Q: The target is a cupin type-2 domain-containing protein from Burkholderiaceae.

Target sequence: MSELAIDKPGFFKKDELPTQVNQAQMVQQLLTGRNGMVVWSKIKAGTFTAAHTHHNEQITWVISGRMDFRLGDEKRTCVAGDLLLIPGNVEHEVLYVDECEIIEFFTPPRLDLFPAAAHSVFGI

Starting nanobody, numbered sequentially: QVQLVESGGGLVQAGGSLRLSCAASGRTSSIYAMGWFRQAPGKEREFVAAIFWSGGSTYYADSVKGRFTISRDNAKNTVYLQMNSLKPEDTAVYYCAANVKSTGTVTSPEQYNYWGQGTQVTVSS

Backbone model:
């Protein structure tokens, strides 16, 4: 992972951002500032993220595909064009029924998505 | 740390039904999903169905949709596979599997950490 330069203004193209593959085999590109982060993800059909929480507020924007999403006690099948607001510490889980593409926003940035060596730019 | 024991296999005529059970024991609080796979002689292990432990969402291979139903009893740490309208091509050893990873792909055998010994299902014509 390239060293983060979160205090330097810049112009970016999504396709030129470094690509990473997470534990669930999601193909991701990330751009973070000091106070917010965007993540582009491509996700294989049958992928899941088990019930979890995080303090970061999350907005998920479904670009393509179908996913079964649970927010607290409410379940919905989400499709292209749907947006989800997940306040901090609200339990959620998801099963990606089809191959999906999503864009997600987090505030504050999800430090767990970066190698520990990059965390120093956040003063931790 | 997780042990899985399948039961319920046997010989059945085409069009018949069987119900498989998979009892989980040990560190079962670590399970996020359980699934069924099957393997016919000379073939690769094939995904059949999976169920998520917390929310109960299910996912099925296309070849079994509408005929097979996966369900669970969390109090007994047991997963069931109800197999209806059985066909000779359903003949295989059926394996129960458990995933202790918080994320993954339910159709990929490598995502499952624990496996049972298997139970034979034979569907005669």
């Amino acid at each position: 992972m390239s060293e983060l330069a979160i205090d330097k203004p810049g112009f970016f193209k999504k396709d030129e951002l470094p690509t990473q593959v997470n534990q669930a085999q999601m193909v991701q590109q990330l751009l973070t500032g000091r106070n917010g982060m965007v993540v582009w993800s491509k996700i294989k059909a049958g992928t899941f993220t088990a019930a979890h929480t995080h303090h970061n507020e999350q907005i998920t924007w479904v670009i393509s595909g179908r996913m079964d999403f649970r927010l607290g006690d409410e379940k919905r099948t989400c499709v292209a064009g749907d947006l989800l607001l997940i306040p901090g510490n609200v339990e959620h889980e998801v099963l990606y029924v089809d191959e999906c593409e999503i864009i997600e926003f987090f505030t504050p940035p999800r430090l767990d998505l970066f190698p520990a060596a990059a965390h120093s730019v956040f003063g931790i | 740390q997780v042990q899985l024991v399948e039961s319920g296999g046997g010989l059945v005529q085409a069009g018949g039904s069987l119900r498989l059970s998979c009892a989980a024991s040990g560190r079962t609080s670590s399970i996020y999903a359980m699934g069924w796979f099957r393997q016919a002689p000379g073939k690769e292990r094939e995904f059949v169905a999976a169920i998520f432990w917390s929310g109960g969402s299910t996912y099925y291979a296309d070849s079994v949709k509408g005929r097979f139903t996966i369900s669970r009893d969390n109090a007994k740490n047991t997963v069931y596979l109800q197999m209806n309208s059985l066909k000779p091509e359903d003949t295989a050893v059926y394996y129960c599997a458990a995933n202790v990873k918080s994320t993954g792909t339910v159709t990929s055998p490598e995502q499952y950490n624990y496996w049972g010994q298997g139970t034979q299902v034979t569907v005669s014509s």

All structures and binding effects discussed here come from computation rather than measurement.

The first candidate has leucine in place of the binder's Gly104, in CDR3, which shares a backbone hydrogen bond with target Phe48. Suppose this swap is present. Is the binder predicted to become poorer?

A: Yes, poorer. No reliable binding arrangement emerges. Glycine may allow a close approach between backbones that leucine obstructs.

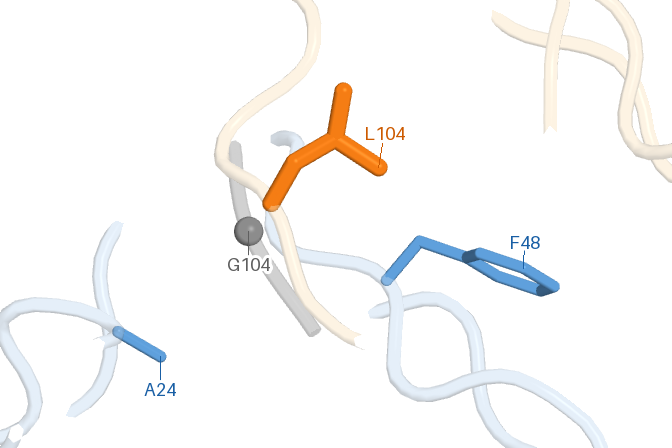
Leucine in place of Gly104 near target Ala24 and Phe48, with the old side chain gray, the new orange and target residues blue. Each close-up shows one of several predicted models, with close polar atoms joined by dashes; the text follows the consensus of the predictions, so the two can differ.

Q: Also in CDR3, Ser102 hydrogen-bonds to target Ala50, backbone to backbone. Is a variant with aspartate in place of Ser102 predicted to bind worse than the running best?

A: Yes, worse, and its placement is uncertain. A charge may be unwelcome beside this backbone pairing.

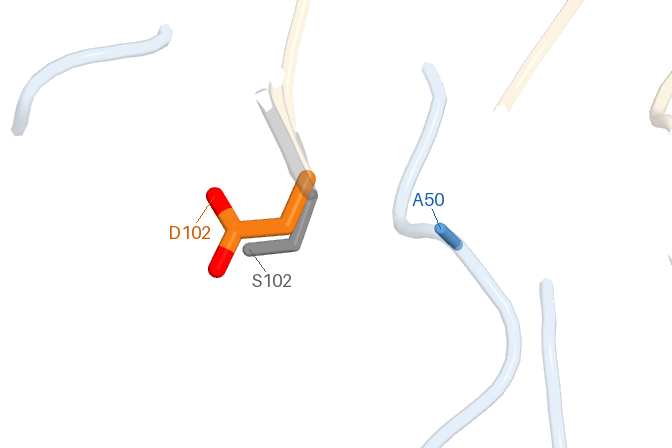
Aspartate in place of Ser102, with target Ala50.

Q: Thr58, in CDR2, only grazes target Leu95. Is tryptophan in place of Thr58 bad news for predicted binding?

A: Yes, bad news. The complex cannot be modelled with confidence, so contacts offer no explanation. The starting design remains the running best.

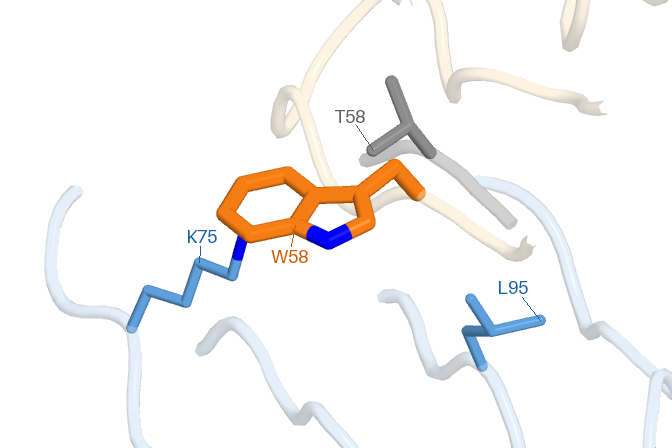
Tryptophan in place of Thr58, with target Lys75 and Leu95.

Q: Its neighbor Tyr59 rests against target Gly46, Leu95 and Val97, and hydrogen-bonds to Val97's backbone. Imagine a version differing from the running best only by tryptophan in place of Tyr59. How does its predicted affinity compare?

A: It is higher, and this becomes the running best. Trp59 keeps the hydrogen bond and the packing with Gly46 and Leu95, though not with Val97. The contacts show no obvious gain, but the broader ring may cover this nonpolar patch better.

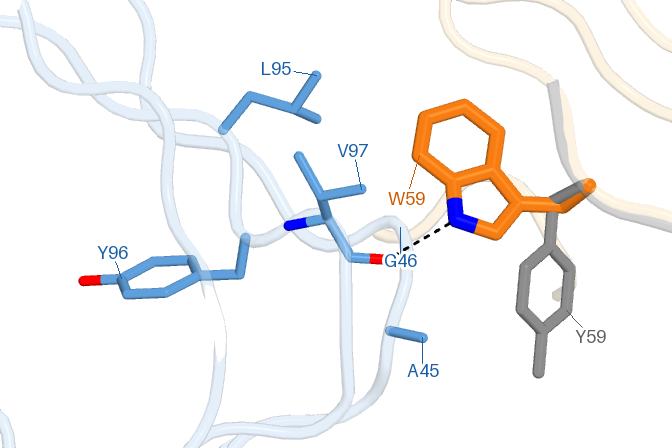
Tryptophan in place of Tyr59 near target Gly46, Leu95 and Val97, with the old binder overlaid on the new pose.

Q: In CDR3, Val106 lies against target Gly46 and Phe48 and shares a backbone hydrogen bond with Gly46. Is a candidate with asparagine in place of Val106 predicted to be a poorer binder?

A: Yes, far poorer, with no dependable model of the complex. A polar amide probably substitutes badly for valine's branched hydrocarbon on this surface.

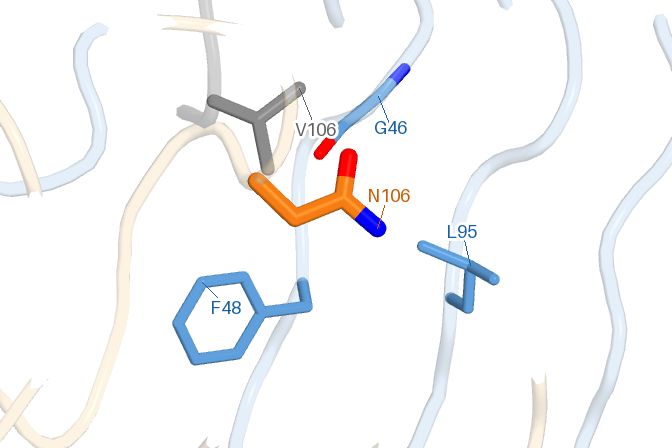
Asparagine in place of Val106, with target Gly46, Phe48 and Leu95.

Q: In which direction does tryptophan in place of Gly104, the backbone partner of target Phe48, push predicted binding?

A: Sharply downward. The backbone bond survives and the new ring meets Phe48, but the binder's Asn99 and Val106 lose their contacts with that residue. The added bulk seems to displace existing packing.

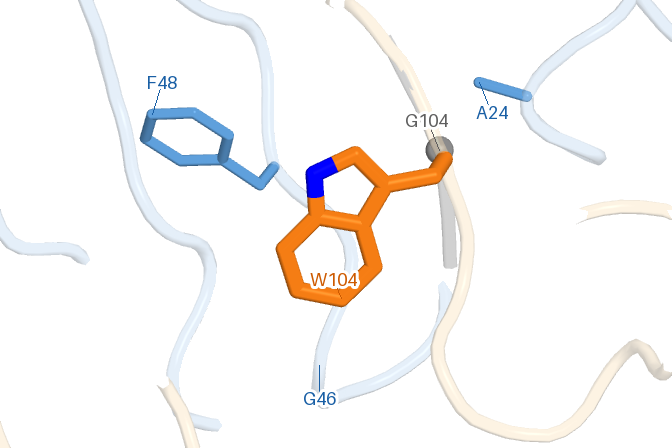
Tryptophan in place of Gly104, with target Ala24, Gly46 and Phe48.

Q: Ser57, in CDR2, just brushes target Asp68, Leu95 and Val97. Suppose phenylalanine is in place of Ser57. Does predicted binding suffer?

A: No, it improves, so Phe57 joins Trp59 in the running best. The ring contacts target Asp68, Phe69, Arg70, Lys75, Glu93 and Leu95. It likely fills space that serine leaves empty, since even arginine and lysine offer hydrocarbon stems for a ring to lean on.

Nearby, the binder's Gly55 gains backbone hydrogen bonds to target Lys75 and Glu93, and Trp59 trades its hydrogen bond with Val97 for packing. The binder's Tyr32 and Asn99 lose touch with target Phe48.

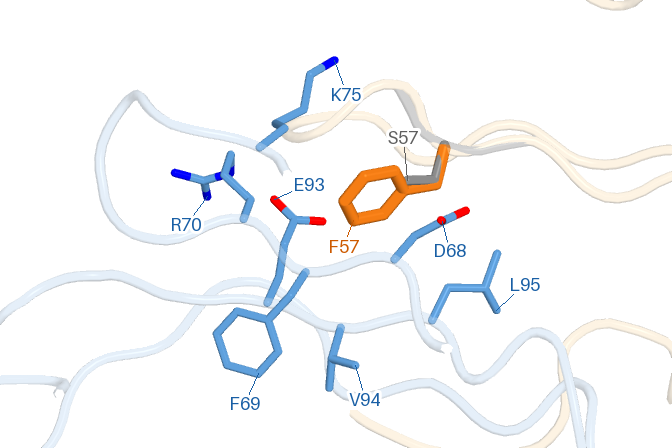
Phenylalanine in place of Ser57 near target Asp68, Phe69, Arg70, Lys75, Glu93 and Leu95, with the old binder overlaid on the new pose.

Q: Val106 now packs against target Gly46 and keeps their backbone bond. Is a variant with alanine in place of Val106 predicted to bind worse than the running best?

A: Yes, much worse. The backbone bond remains, but the packing disappears, as does the contact between the binder's Gln111 and target Phe48. Taken with asparagine, this suggests the position needs both nonpolar character and enough bulk.

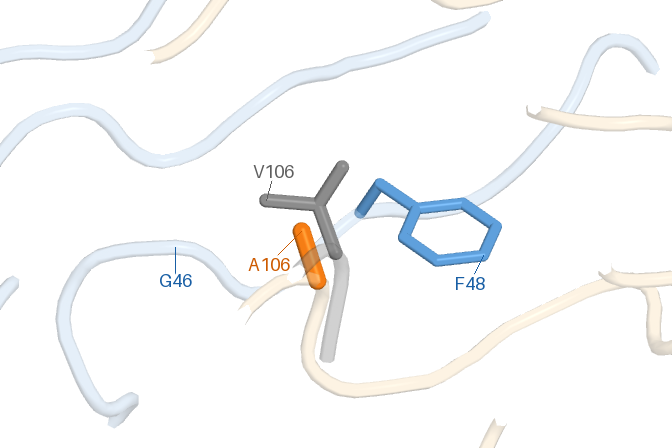
Alanine in place of Val106, with target Gly46 and Phe48.

Q: Gly55, in CDR2, hydrogen-bonds through its backbone to target Lys75 and Glu93. Is serine in place of Gly55 bad news for predicted binding?

A: No, good news, and Ser55 is carried forward. It keeps the backbone bond to Lys75, sits against target Arg70 and Glu93, and hydrogen-bonds to Glu93 through its side chain. The binder's Ser54 gains hydrogen bonds to Arg70 and Glu93, while Phe57 loses contact with Glu93. A small hydroxyl group plausibly suits this charged cluster, joining its network without crowding it.

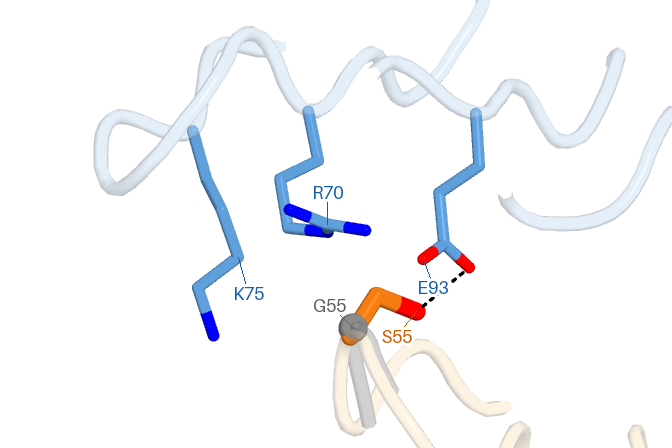
Serine in place of Gly55, with target Arg70, Lys75 and Glu93.

Q: Thr105, in CDR3, now makes only faint contact with target Gly46, Thr47 and Phe48. Imagine a version differing only by valine in place of Thr105. How does its predicted affinity compare?

A: It is lower. Valine touches the same residues just as lightly, so the contacts do not explain the drop. The two side chains have similar shapes, which hints that the hydroxyl matters; in the starting design it hydrogen-bonds to target Thr47.

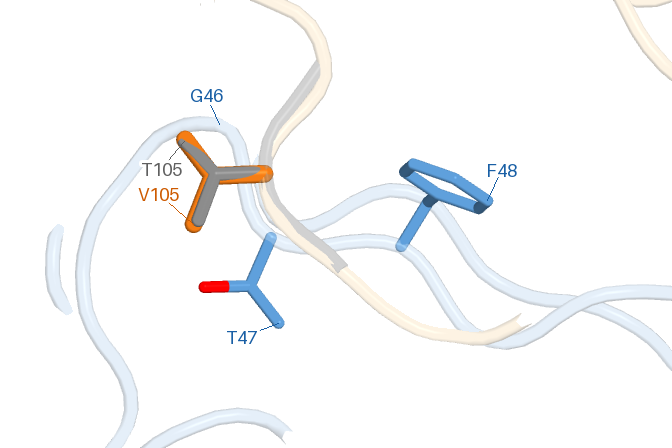
Valine in place of Thr105, with target Gly46, Thr47 and Phe48.

Q: Tyr32, in CDR1, leans on target Ala50. Is a candidate with lysine in place of Tyr32 predicted to be a poorer binder?

A: No, about equivalent, and the running best keeps tyrosine. Lysine also reaches Ala50, suggesting that this modest contact does not require a ring.

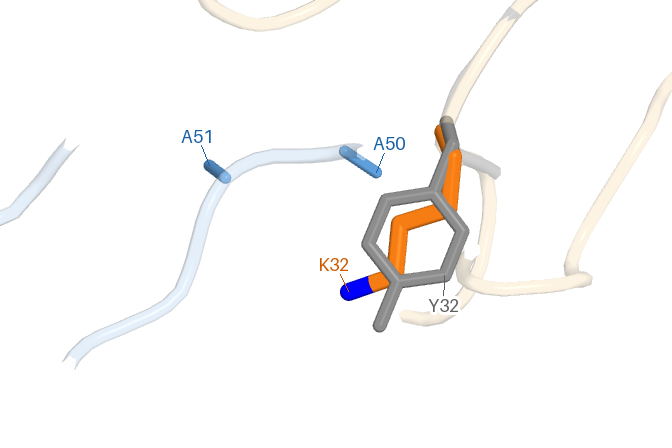
Lysine in place of Tyr32, with target Ala50 and Ala51.

Q: Gly104 still pairs with the backbone of target Phe48. In which direction does phenylalanine in place of Gly104 push predicted binding?

A: Steeply downward. The backbone bond holds and the two rings meet, but the binder's Gln111 loses its contact with Phe48. As with tryptophan, the new contact apparently cannot repay the disturbance.

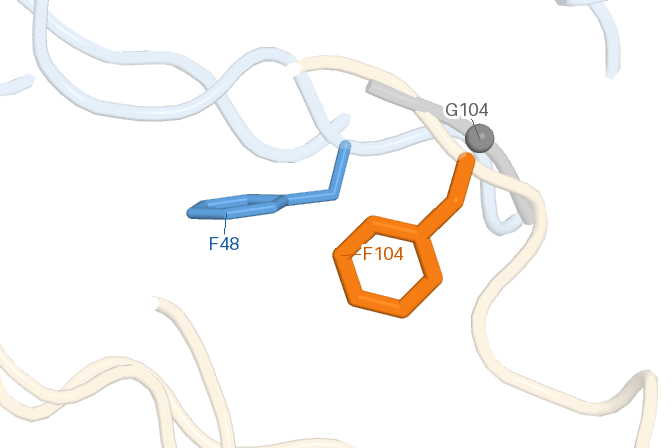
Phenylalanine in place of Gly104, with target Phe48.

Q: Ser55 touches target Arg70 and hydrogen-bonds to Lys75 and Glu93. Suppose threonine is in place of Ser55. Is the binder predicted to become poorer?

A: Yes, far poorer. Threonine keeps the packing and the backbone bond to Lys75 but loses the hydrogen bond to Glu93. Target Arg70 also loses its bond with the binder's Ser54 and its contact with Phe57. The binder's Tyr32 picks up target Phe48 and Glu93, evidently without compensating. The extra methyl probably upsets a closely fitted polar network.

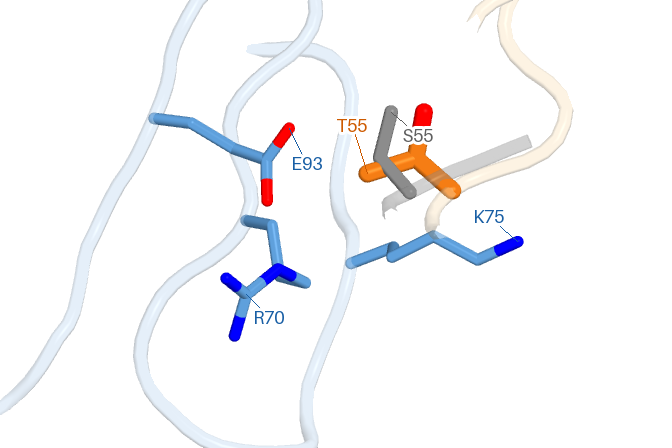
Threonine in place of Ser55, with target Arg70, Lys75 and Glu93.

Q: Phe57 lies across target Asp68, Phe69, Arg70, Lys75 and Leu95. Is a variant with serine back in place of Phe57 predicted to bind worse than the running best?

A: Yes, far worse, with no trustworthy placement on the target. Even with Ser55 and Trp59 present, the interface appears to depend on this ring.

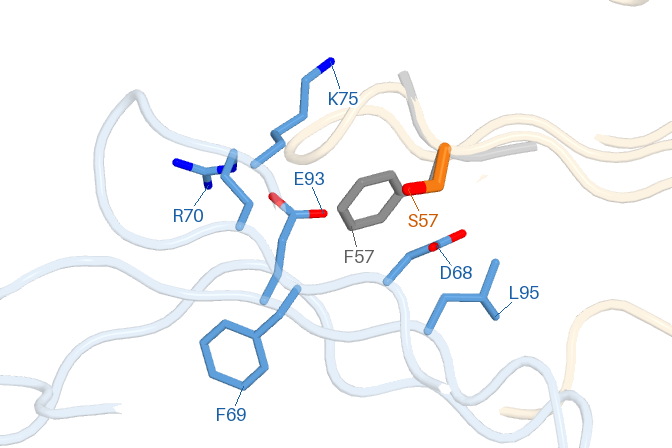
Serine in place of Phe57 near target Asp68, Phe69, Arg70, Lys75 and Leu95, with the variant overlaid on the earlier design's pose.

Q: Is tryptophan in place of Ser55, the hydrogen-bond partner of target Lys75 and Glu93, bad news for predicted binding?

A: Yes, very bad news. The ring contacts target Arg70, Asp73, Lys75 and Glu93, but both hydrogen bonds vanish. Together with threonine, this suggests that anything larger than serine spoils the bonding geometry.

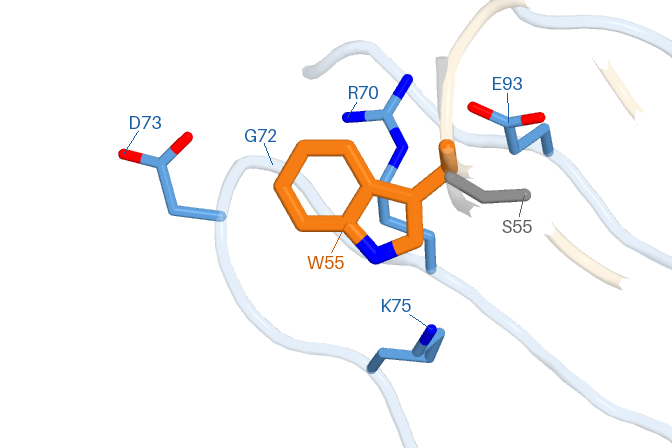
Tryptophan in place of Ser55, with target Arg70, Asp73, Lys75 and Glu93.

Q: Imagine a version differing only by valine in place of Gly104, across from the backbone of target Phe48. How does its predicted affinity compare?

A: It is far lower. Valine keeps the backbone bond and touches Phe48, but the binder's Ser55, Trp59 and Gln111 lose contact with target Arg70, Ala45 and Phe48, respectively. Every replacement tried here fares worse, possibly because the loop needs glycine's compactness or backbone freedom.

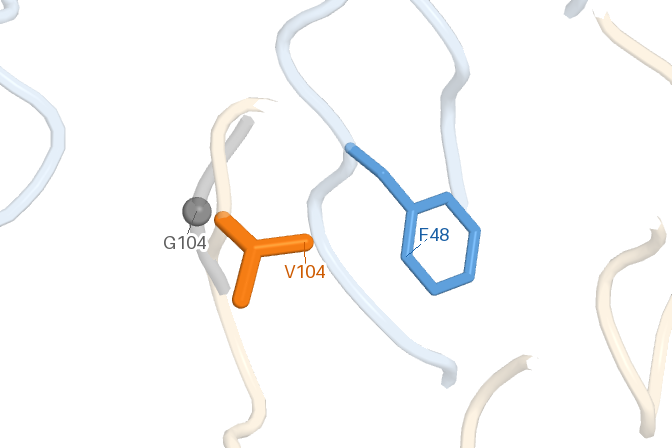
Valine in place of Gly104, with target Phe48.

Q: Which design is best overall?

A: The one carrying Ser55, Phe57 and Trp59, all in CDR2. It is predicted to bind far better than the start, with a confidently modelled interface.

Final sequence: QVQLVESGGGLVQAGGSLRLSCAASGRTSSIYAMGWFRQAPGKEREFVAAIFWSSGFTWYADSVKGRFTISRDNAKNTVYLQMNSLKPEDTAVYYCAANVKSTGTVTSPEQYNYWGQGTQVTVSS

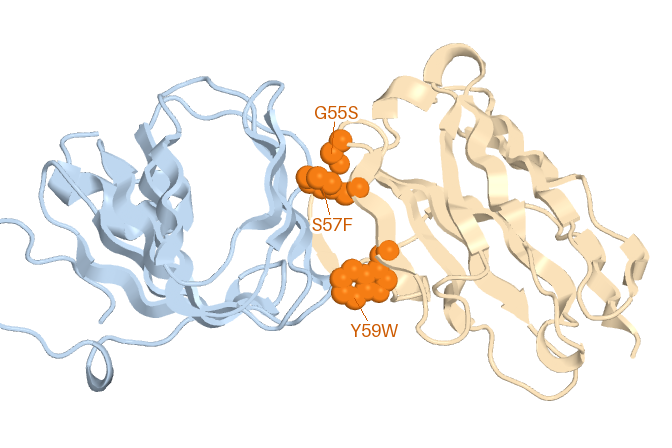
The final complex, with the target pale blue, the binder pale orange and the side chains that differ from the start as orange spheres.

Q: What does this target want from a binder?

A: The predictions favor a CDR3 that pairs its backbone with target Gly46, Phe48 and Ala50. That stretch prefers serine to aspartate at binder position 102, glycine at 104, threonine to valine at 105, and valine's nonpolar bulk at 106.

In CDR2, they favor aromatic side chains around target Leu95: the unchanged Phe52, Phe57 reaching toward Arg70 and Lys75, and Trp59 covering Gly46 and Val97. Beside these, the small, polar Ser54 and Ser55 suit the target's charged Arg70, Lys75 and Glu93. Binder position 32 tolerates tyrosine or lysine.

The predictions argue against added bulk at binder position 104, anything larger than serine at 55, tryptophan at 58, shrinking Phe57, and a smaller or polar residue at 106. Extra contacts appear to help where they fill vacant space, but not where they disrupt existing hydrogen bonds or packing.